# Fitting a helical minibinder to a MerR family regulator

The starting design is an 85-residue minibinder that rests its second and third helices, and the loop between them, against a MerR family transcriptional regulator from *Dehalococcoides mccartyi*. Every structure and outcome here is a model's prediction, not an experimental result.

Target sequence: MSSEKTGEQEKTRGPNNFTMAIAVKLTGVDPYRIRKYEEGGLLTPERTEGHQRLFSEKDIEIIKQAAKLEDEGINVEGIKAILAMRRGERK

Starting binder: PSAVERKIRRAKRLARRILRDAPNRRYRKEMEHRLAGFEEVLEEFEAGLAALTEEESEELLEGMIEALREILREARRERRRAARQ

Structure prediction before any mutation:
């Protein structure tokens, strides 16, 4: 059986289990901006029992793309439309 | 205290200063909303959930501290602007 020591080195590197701290580390994007993108509907991270956000690799890519577009001066509504077009979902 | 713990405490002090130096209640409420994301990361560190190496944690926290310093400078500029009117 697994012991409590088994997971101490690898808790955050699961395929769909990035905390907000890890998401900030991986993207370089301030937590406020990441929350703004979620509030704007660009991504829907999963939540733990304690309501902590867990980001997937797909979410990480969305954050990176959104931040780049926002740095270019595009607001969240415009970013949403652009990302939807890139996915072929605009209808 | 560890370097990570010192940086957490510094980030919390900066957040308190931002709210203290807010020029009015509307600005303060806006800052509370803006600061919630930073607070979420700090809570992850305090709960042991961040799961970063010490070096990664220090680097991330230092970047957050720099962002908070900029927000504090913005709040102080707005306070000085309001005082001139």
């Amino acid at each position: 059986m697994s012991s409590e020591k088994t997971g101490e080195q690898e808790k955050t590197r699961g395929p769909n289990n990035f905390t907000m701290a890890i998401a900030v580390k991986l993207t370089g994007v301030d937590p406020y901006r990441i929350r703004k993108y979620e509030e704007g509907g660009l991504l829907t991270p999963e939540r733990t029992e304690g309501h902590q956000r867990l980001f997937s690799e797909k979410d990480i890519e969305i954050i990176k793309q959104a931040a780049k577009l926002e740095d270019e001066g595009i607001n969240v509504e415009g970013i949403k439309a652009i990302l939807a077009m890139r996915r072929g979902e605009r209808k | 205290p560890s370097a990570v713990e010192r940086k957490i405490r510094r980030a919390k002090r900066l957040a308190r200063r931002i709210l203290r130096d807010a020029p009015n209640r509307r600005y303060r409420k806006e800052m509370e909303h803006r600061l919630a994301g930073f607070e979420e990361v700090l809570e992850e560190f305090e709960a042991g959930l961040a799961a970063l190496t010490e070096e990664e944690s220090e680097e991330l926290l230092e970047g957050m501290i720099e962002a908070l310093r900029e927000i504090l400078r913005e709040a102080r500029r707005e306070r000085r602007r309001a005082a001139r009117q």

Along the binder's helix 2, Arg34 lies against target Tyr32, Phe38 against Pro31, and Val41 against Met20, Ala21 and Pro31. Binder Glu40 pairs with target Arg35 and Arg53, while Glu44 hydrogen-bonds to the target's backbone. From the loop and helix 3, Leu52, Glu56 and Leu60 gather around target Lys25.

Each variant makes substitutions in the best binder so far, the baseline, and is compared with it.

## The contact face of helix 2

Predicted affinity for the target after G37E+E40W: sharply reduced. The model no longer places the binder with confidence. Tryptophan cannot reproduce Glu40's salt bridges to target Arg35 and Arg53, and glutamate may crowd the spot where Gly37 grazed target Pro31 and Arg35. Either could be responsible.

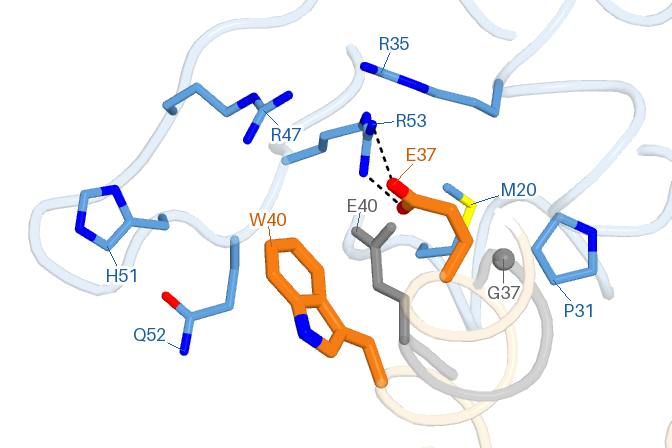
G37E+E40W near target Pro31, Arg35 and Arg53, with old side chains in gray, new ones in orange and target residues in blue. Only one of the repeated predictions is pictured each time, with dashes for its possible hydrogen bonds; some don't hold up in repeat predictions, and the text doesn't count them.

F38A+E40A+E44H may render the binder far less potent, by the model's estimate. No reliable pose emerges. The variant removes the ring on target Pro31, the acid facing the arginines and the glutamate holding the target's Met20 and Ala21 backbone, so the blame cannot be divided.

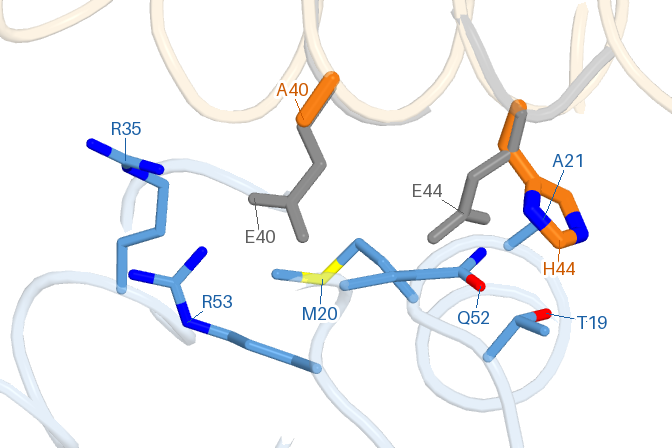
E40A and E44H, overlaid on the earlier pose, near target Met20, Ala21, Arg35 and Arg53.

F38Y — predicted call: better. Tyrosine keeps the ring against target Pro31 and adds a hydrogen bond to neighboring Asp30, a likely source of the gain. Binder Ala36 also settles against target Arg35. This variant becomes the baseline.

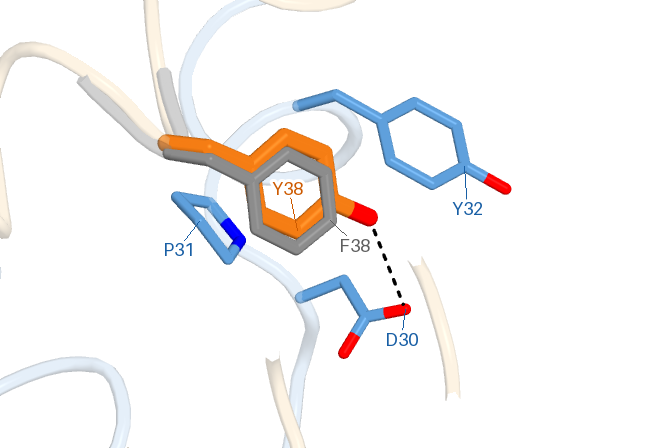
F38Y beside target Asp30, Pro31 and Tyr32.

According to the structural model, Y38R decreases binding. Arginine forms a salt bridge with target Asp30 but gives up the contact with Pro31. Aromatic rings pack well against proline, and a charge pair apparently cannot replace ring and hydroxyl together.

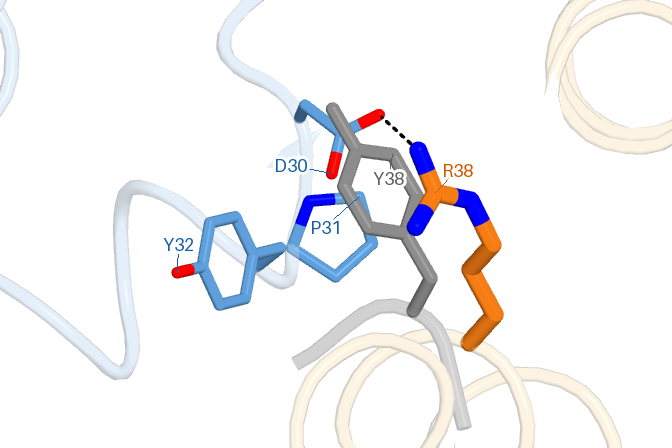
Y38R beside target Asp30 and Pro31.

With R34F+E40K+L60F installed, the binder is expected to prove far inferior. Its placement becomes uncertain, leaving no new contacts to read. Lysine puts a positive charge where Glu40 paired with target Arg53, and phenylalanine may be too bulky for Leu60's seat on target Ala21, Val24 and Lys25.

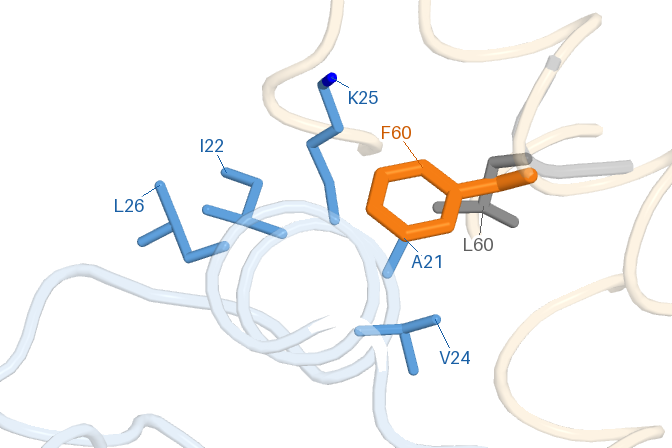
L60F, overlaid on the earlier pose, near target Ala21, Val24 and Lys25.

Computed affinity after R34W+E40Y: greatly reduced. Trp34 still meets target Tyr32, and Tyr40 lies against Arg35 and Arg53, hydrogen-bonding to the latter. However, the salt bridge is gone, as is binder His33's hydrogen bond to target Glu39. Neutral contacts may be a poor exchange for a charge pair here.

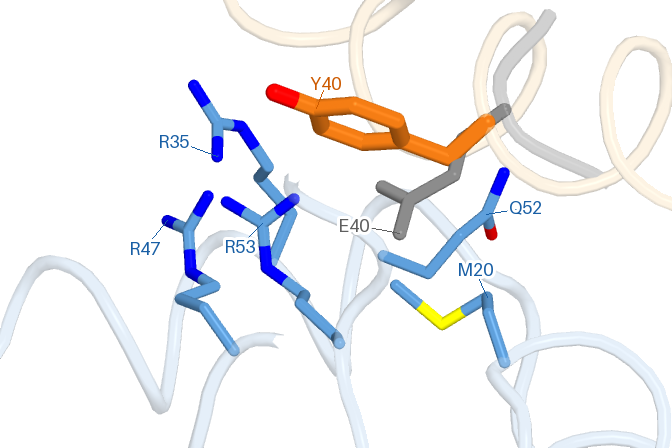
E40Y among target Met20, Arg35 and Arg53.

## Helix 3, the loop and the end of helix 2

A67G may make the binder less potent, the model suggests. Ala67 only brushes target Asp30, and glycine has no lasting contact; binder Ala36 also leaves target Arg35. Because glycine favors helices less than alanine does, the cost may lie in a less stable helix 3.

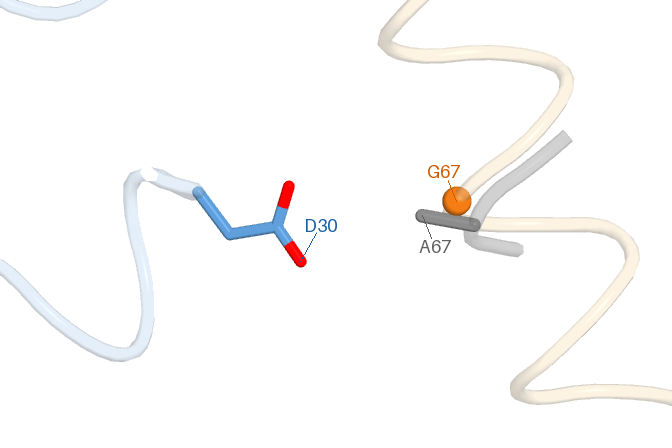
A67G near target Asp30.

E44V — predicted call: much worse. Glu44 hydrogen-bonds to target Thr19 and the backbone of Met20 and Ala21. Valine still touches Thr19 and Ala21, but its side chain cannot make those bonds, which probably explains the drop. Elsewhere, binder Leu49 loses target Gln52, and a new bond from Glu40 to the target's Arg53 backbone does not compensate.

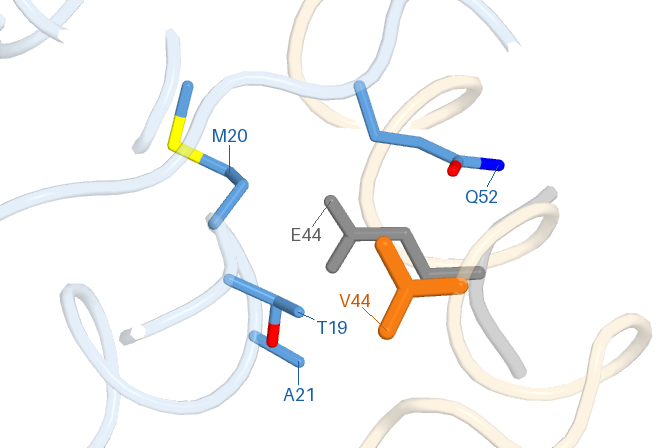
E44V beside target Thr19, Met20, Ala21 and Gln52.

In the model, A51K+E56R+E59K decreases binding. Arg56 still lies along target Lys25 but now brings a like charge close to it. Lys59 loses Glu59's faint contact with that lysine, and position 51 continues to skim target Ile22. Repulsion is plausible, though no substitution is tested alone.

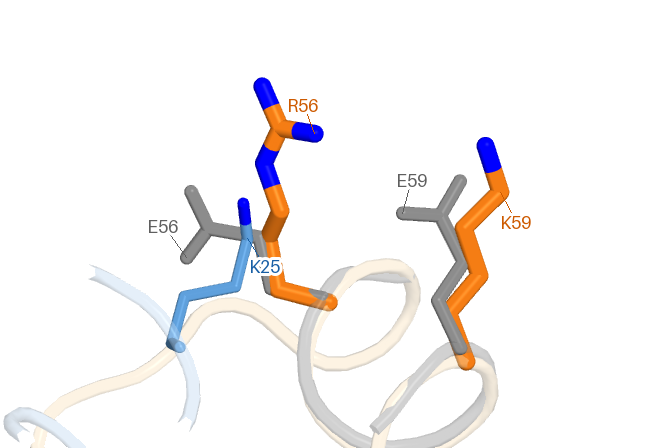
E56R and E59K around target Lys25.

With L52I in place, the binder is predicted to be far inferior. Both isomers contact target Ile22 and Lys25, so the local contacts do not explain it. Isoleucine branches closer to the backbone and may shift the loop, consistent with binder Ala36 and Glu44 losing their packing against target Arg35 and Thr19, respectively.

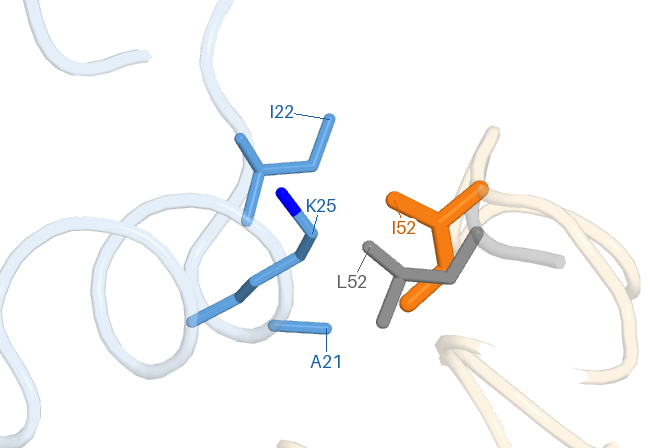
L52I near target Ala21, Ile22 and Lys25.

Modelled affinity after R34E+E44Y+A51Y: steeply reduced. No dependable binding arrangement remains. Losing Glu44's hydrogen bonds is a reasonable suspect, given E44V, although the substitutions facing target Tyr32 and Ile22 may contribute.

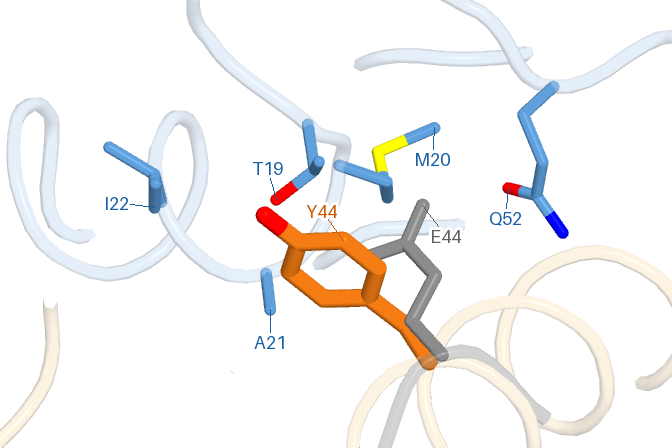
E44Y, overlaid on the earlier pose, near target Thr19, Met20 and Ala21.

L60Y is predicted to leave the binder much less potent. Leucine nestles against target Ala21, Val24 and Lys25, whereas with tyrosine the model cannot settle on a pose. This largely nonpolar patch seems unable to accommodate a bigger ring with a polar tip.

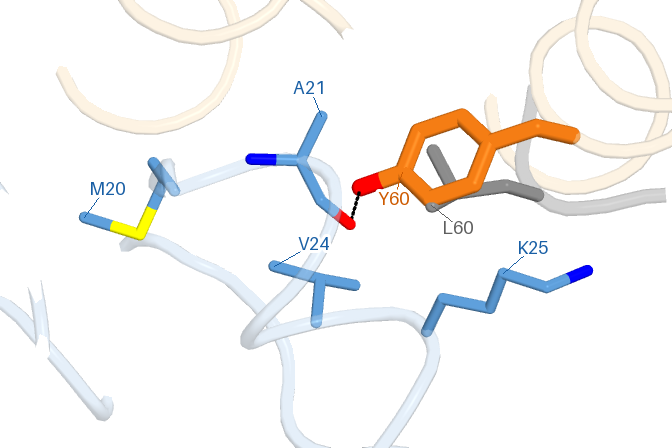
L60Y beside target Ala21, Val24 and Lys25.

E56M — predicted call: about the same. Methionine lies along target Lys25 as glutamate did, suggesting that a negative charge is dispensable here. Binder Ala36 loses target Arg35 at no evident cost, so that contact alone is a weak explanation for earlier drops. The baseline keeps Glu56.

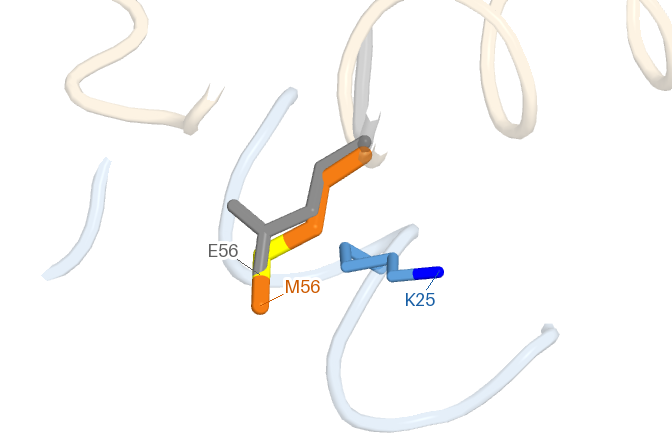
E56M next to target Lys25.

## Around the target's tyrosine and arginines

According to the model, R34F+E40D increases binding. Phe34 takes over the contact with target Tyr32. The shorter Asp40 gives up target Met20 but forms salt bridges with both Arg35 and Arg53, where the baseline's Glu40 reached only Arg53. Binder Phe45 also gains contact with target Ala21. Either substitution could supply the benefit, and both join Tyr38 in the baseline.

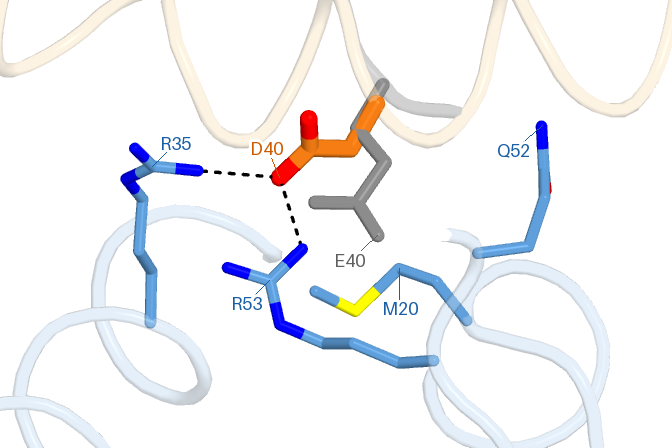
E40D near target Met20, Arg35 and Arg53.

With F34Y+A51L+L52F installed, the binder is expected to be much weaker. Tyr34 spreads from target Tyr32 onto Arg35, Lys36 and Glu39, Phe52 adds target Ala21, and Leu51 has no stable partner. Meanwhile, binder Asp40 loses its salt bridge to Arg35, and His33 its bond to Glu39. The extra packing may come at the price of better-placed polar contacts.

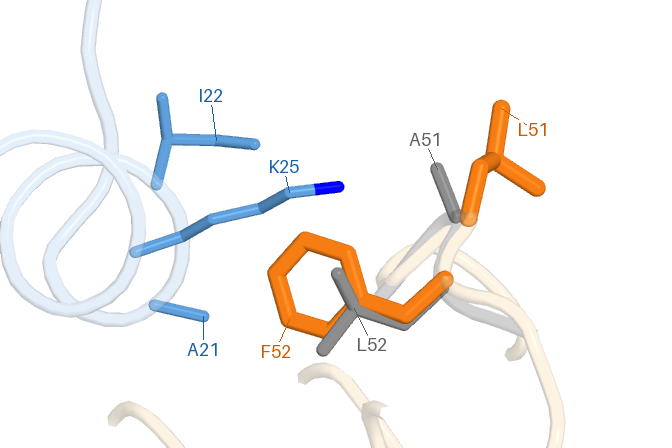
A51L and L52F near target Ala21, Ile22 and Lys25, with the old binder overlaid on the new pose.

## The rim of the interface and beyond

Predicted affinity after S2T: essentially unchanged. Neither residue engages the target from this spot near the binder's N-terminus, and Ser2 stays.

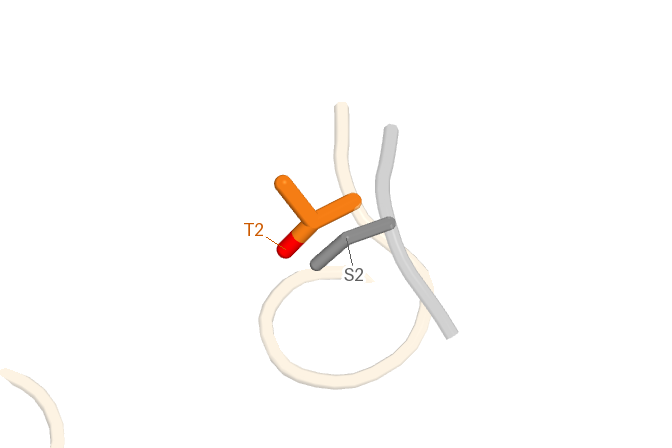
S2T, with no target residue close enough to draw.

A67Q may render the binder less potent, going by the prediction. Ala67 has no persistent target contact in this baseline. Glutamine just reaches target Asp30, while binder Tyr38 loses both its hydrogen bond and its packing with that residue. The longer side chain appears to disturb a useful pairing.

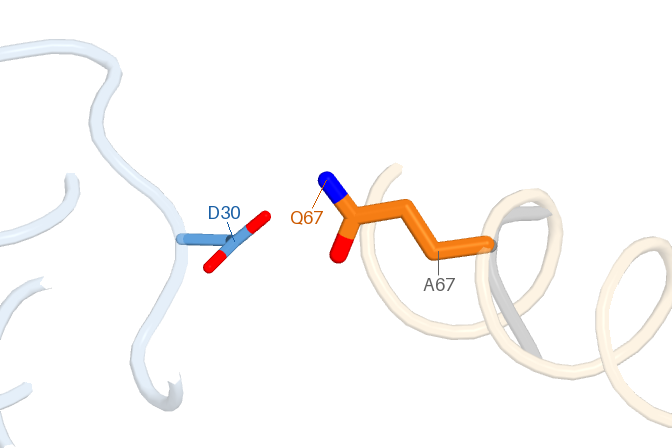
A67Q near target Asp30.

A47S+L49N+A51G — predicted call: better. Where Leu49 leaned on target Gln52, Asn49 makes a backbone hydrogen bond to it, and binder Glu44 gains packing and a hydrogen bond there too. Ser47 makes no sustained contact, and Gly51 only skims target Ile22. The loop may sit more favorably, but the credit cannot be split. All three enter the baseline.

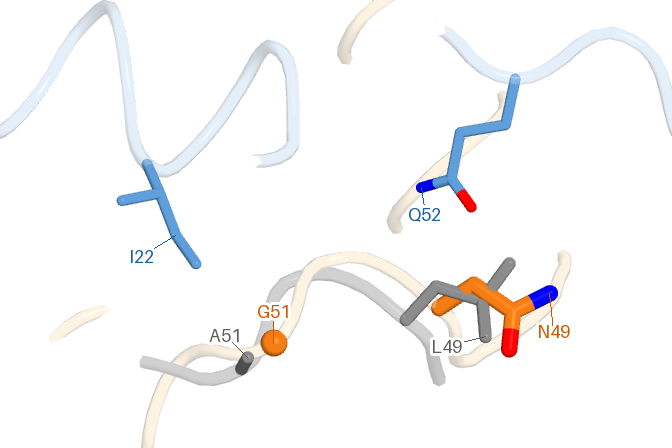
L49N and A51G near target Ile22 and Gln52.

According to the structural model, A15I leaves binding about the same. Neither side chain engages the target from this position in helix 1, and Ala15 is retained.

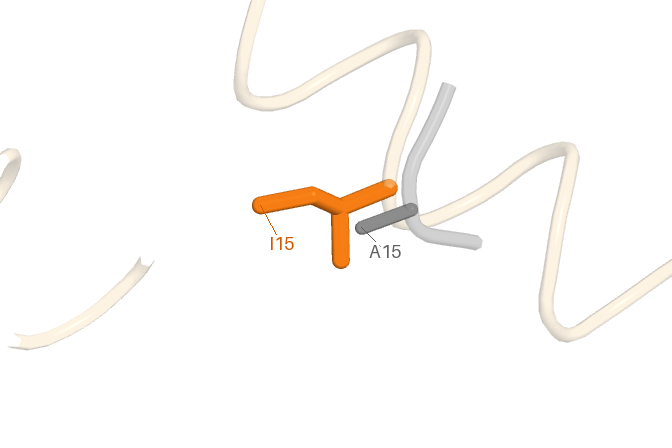
A15I, with no target residue near enough to show.

## What the target asks of a binder

The best design carries R34F+F38Y+E40D+A47S+L49N+A51G. It is predicted to bind far better than the starting design, with a confidently modelled interface.

Final binder: PSAVERKIRRAKRLARRILRDAPNRRYRKEMEHFLAGYEDVLEEFESGNAGLTEEESEELLEGMIEALREILREARRERRRAARQ

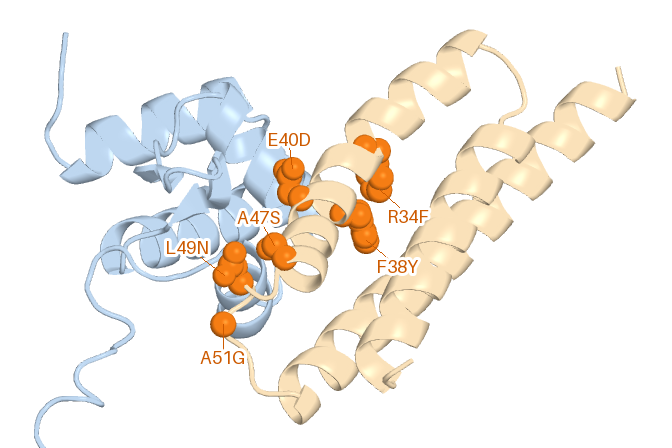
The final complex, with the target in pale blue, the binder in pale orange and side chains that differ from the start as orange spheres.

The predictions favor two acids on helix 2: one at position 40 facing target Arg35 and Arg53, and Glu44 bonding to the target's Met20 and Ala21 backbone and to Gln52. Tyr38 supplies a ring for target Pro31 and a hydroxyl for Asp30. Aspartate at 40 is favored in combination with Phe34, which rests on target Tyr32. Val41, never varied, provides nonpolar packing in the middle.

Beyond that helix, the predictions favor leucine at binder positions 52 and 60, against the target's Ala21-to-Lys25 patch, along with Ser47, Asn49 and Gly51 as a set. Position 56 accepts glutamate or methionine, and alanine suits 67 better than glycine or glutamine.

They argue against removing either helix 2 acid, adding positive charge around target Lys25, and replacing those leucines with aromatic rings or, at 52, even isoleucine. Touching more of this target does not by itself improve predicted binding.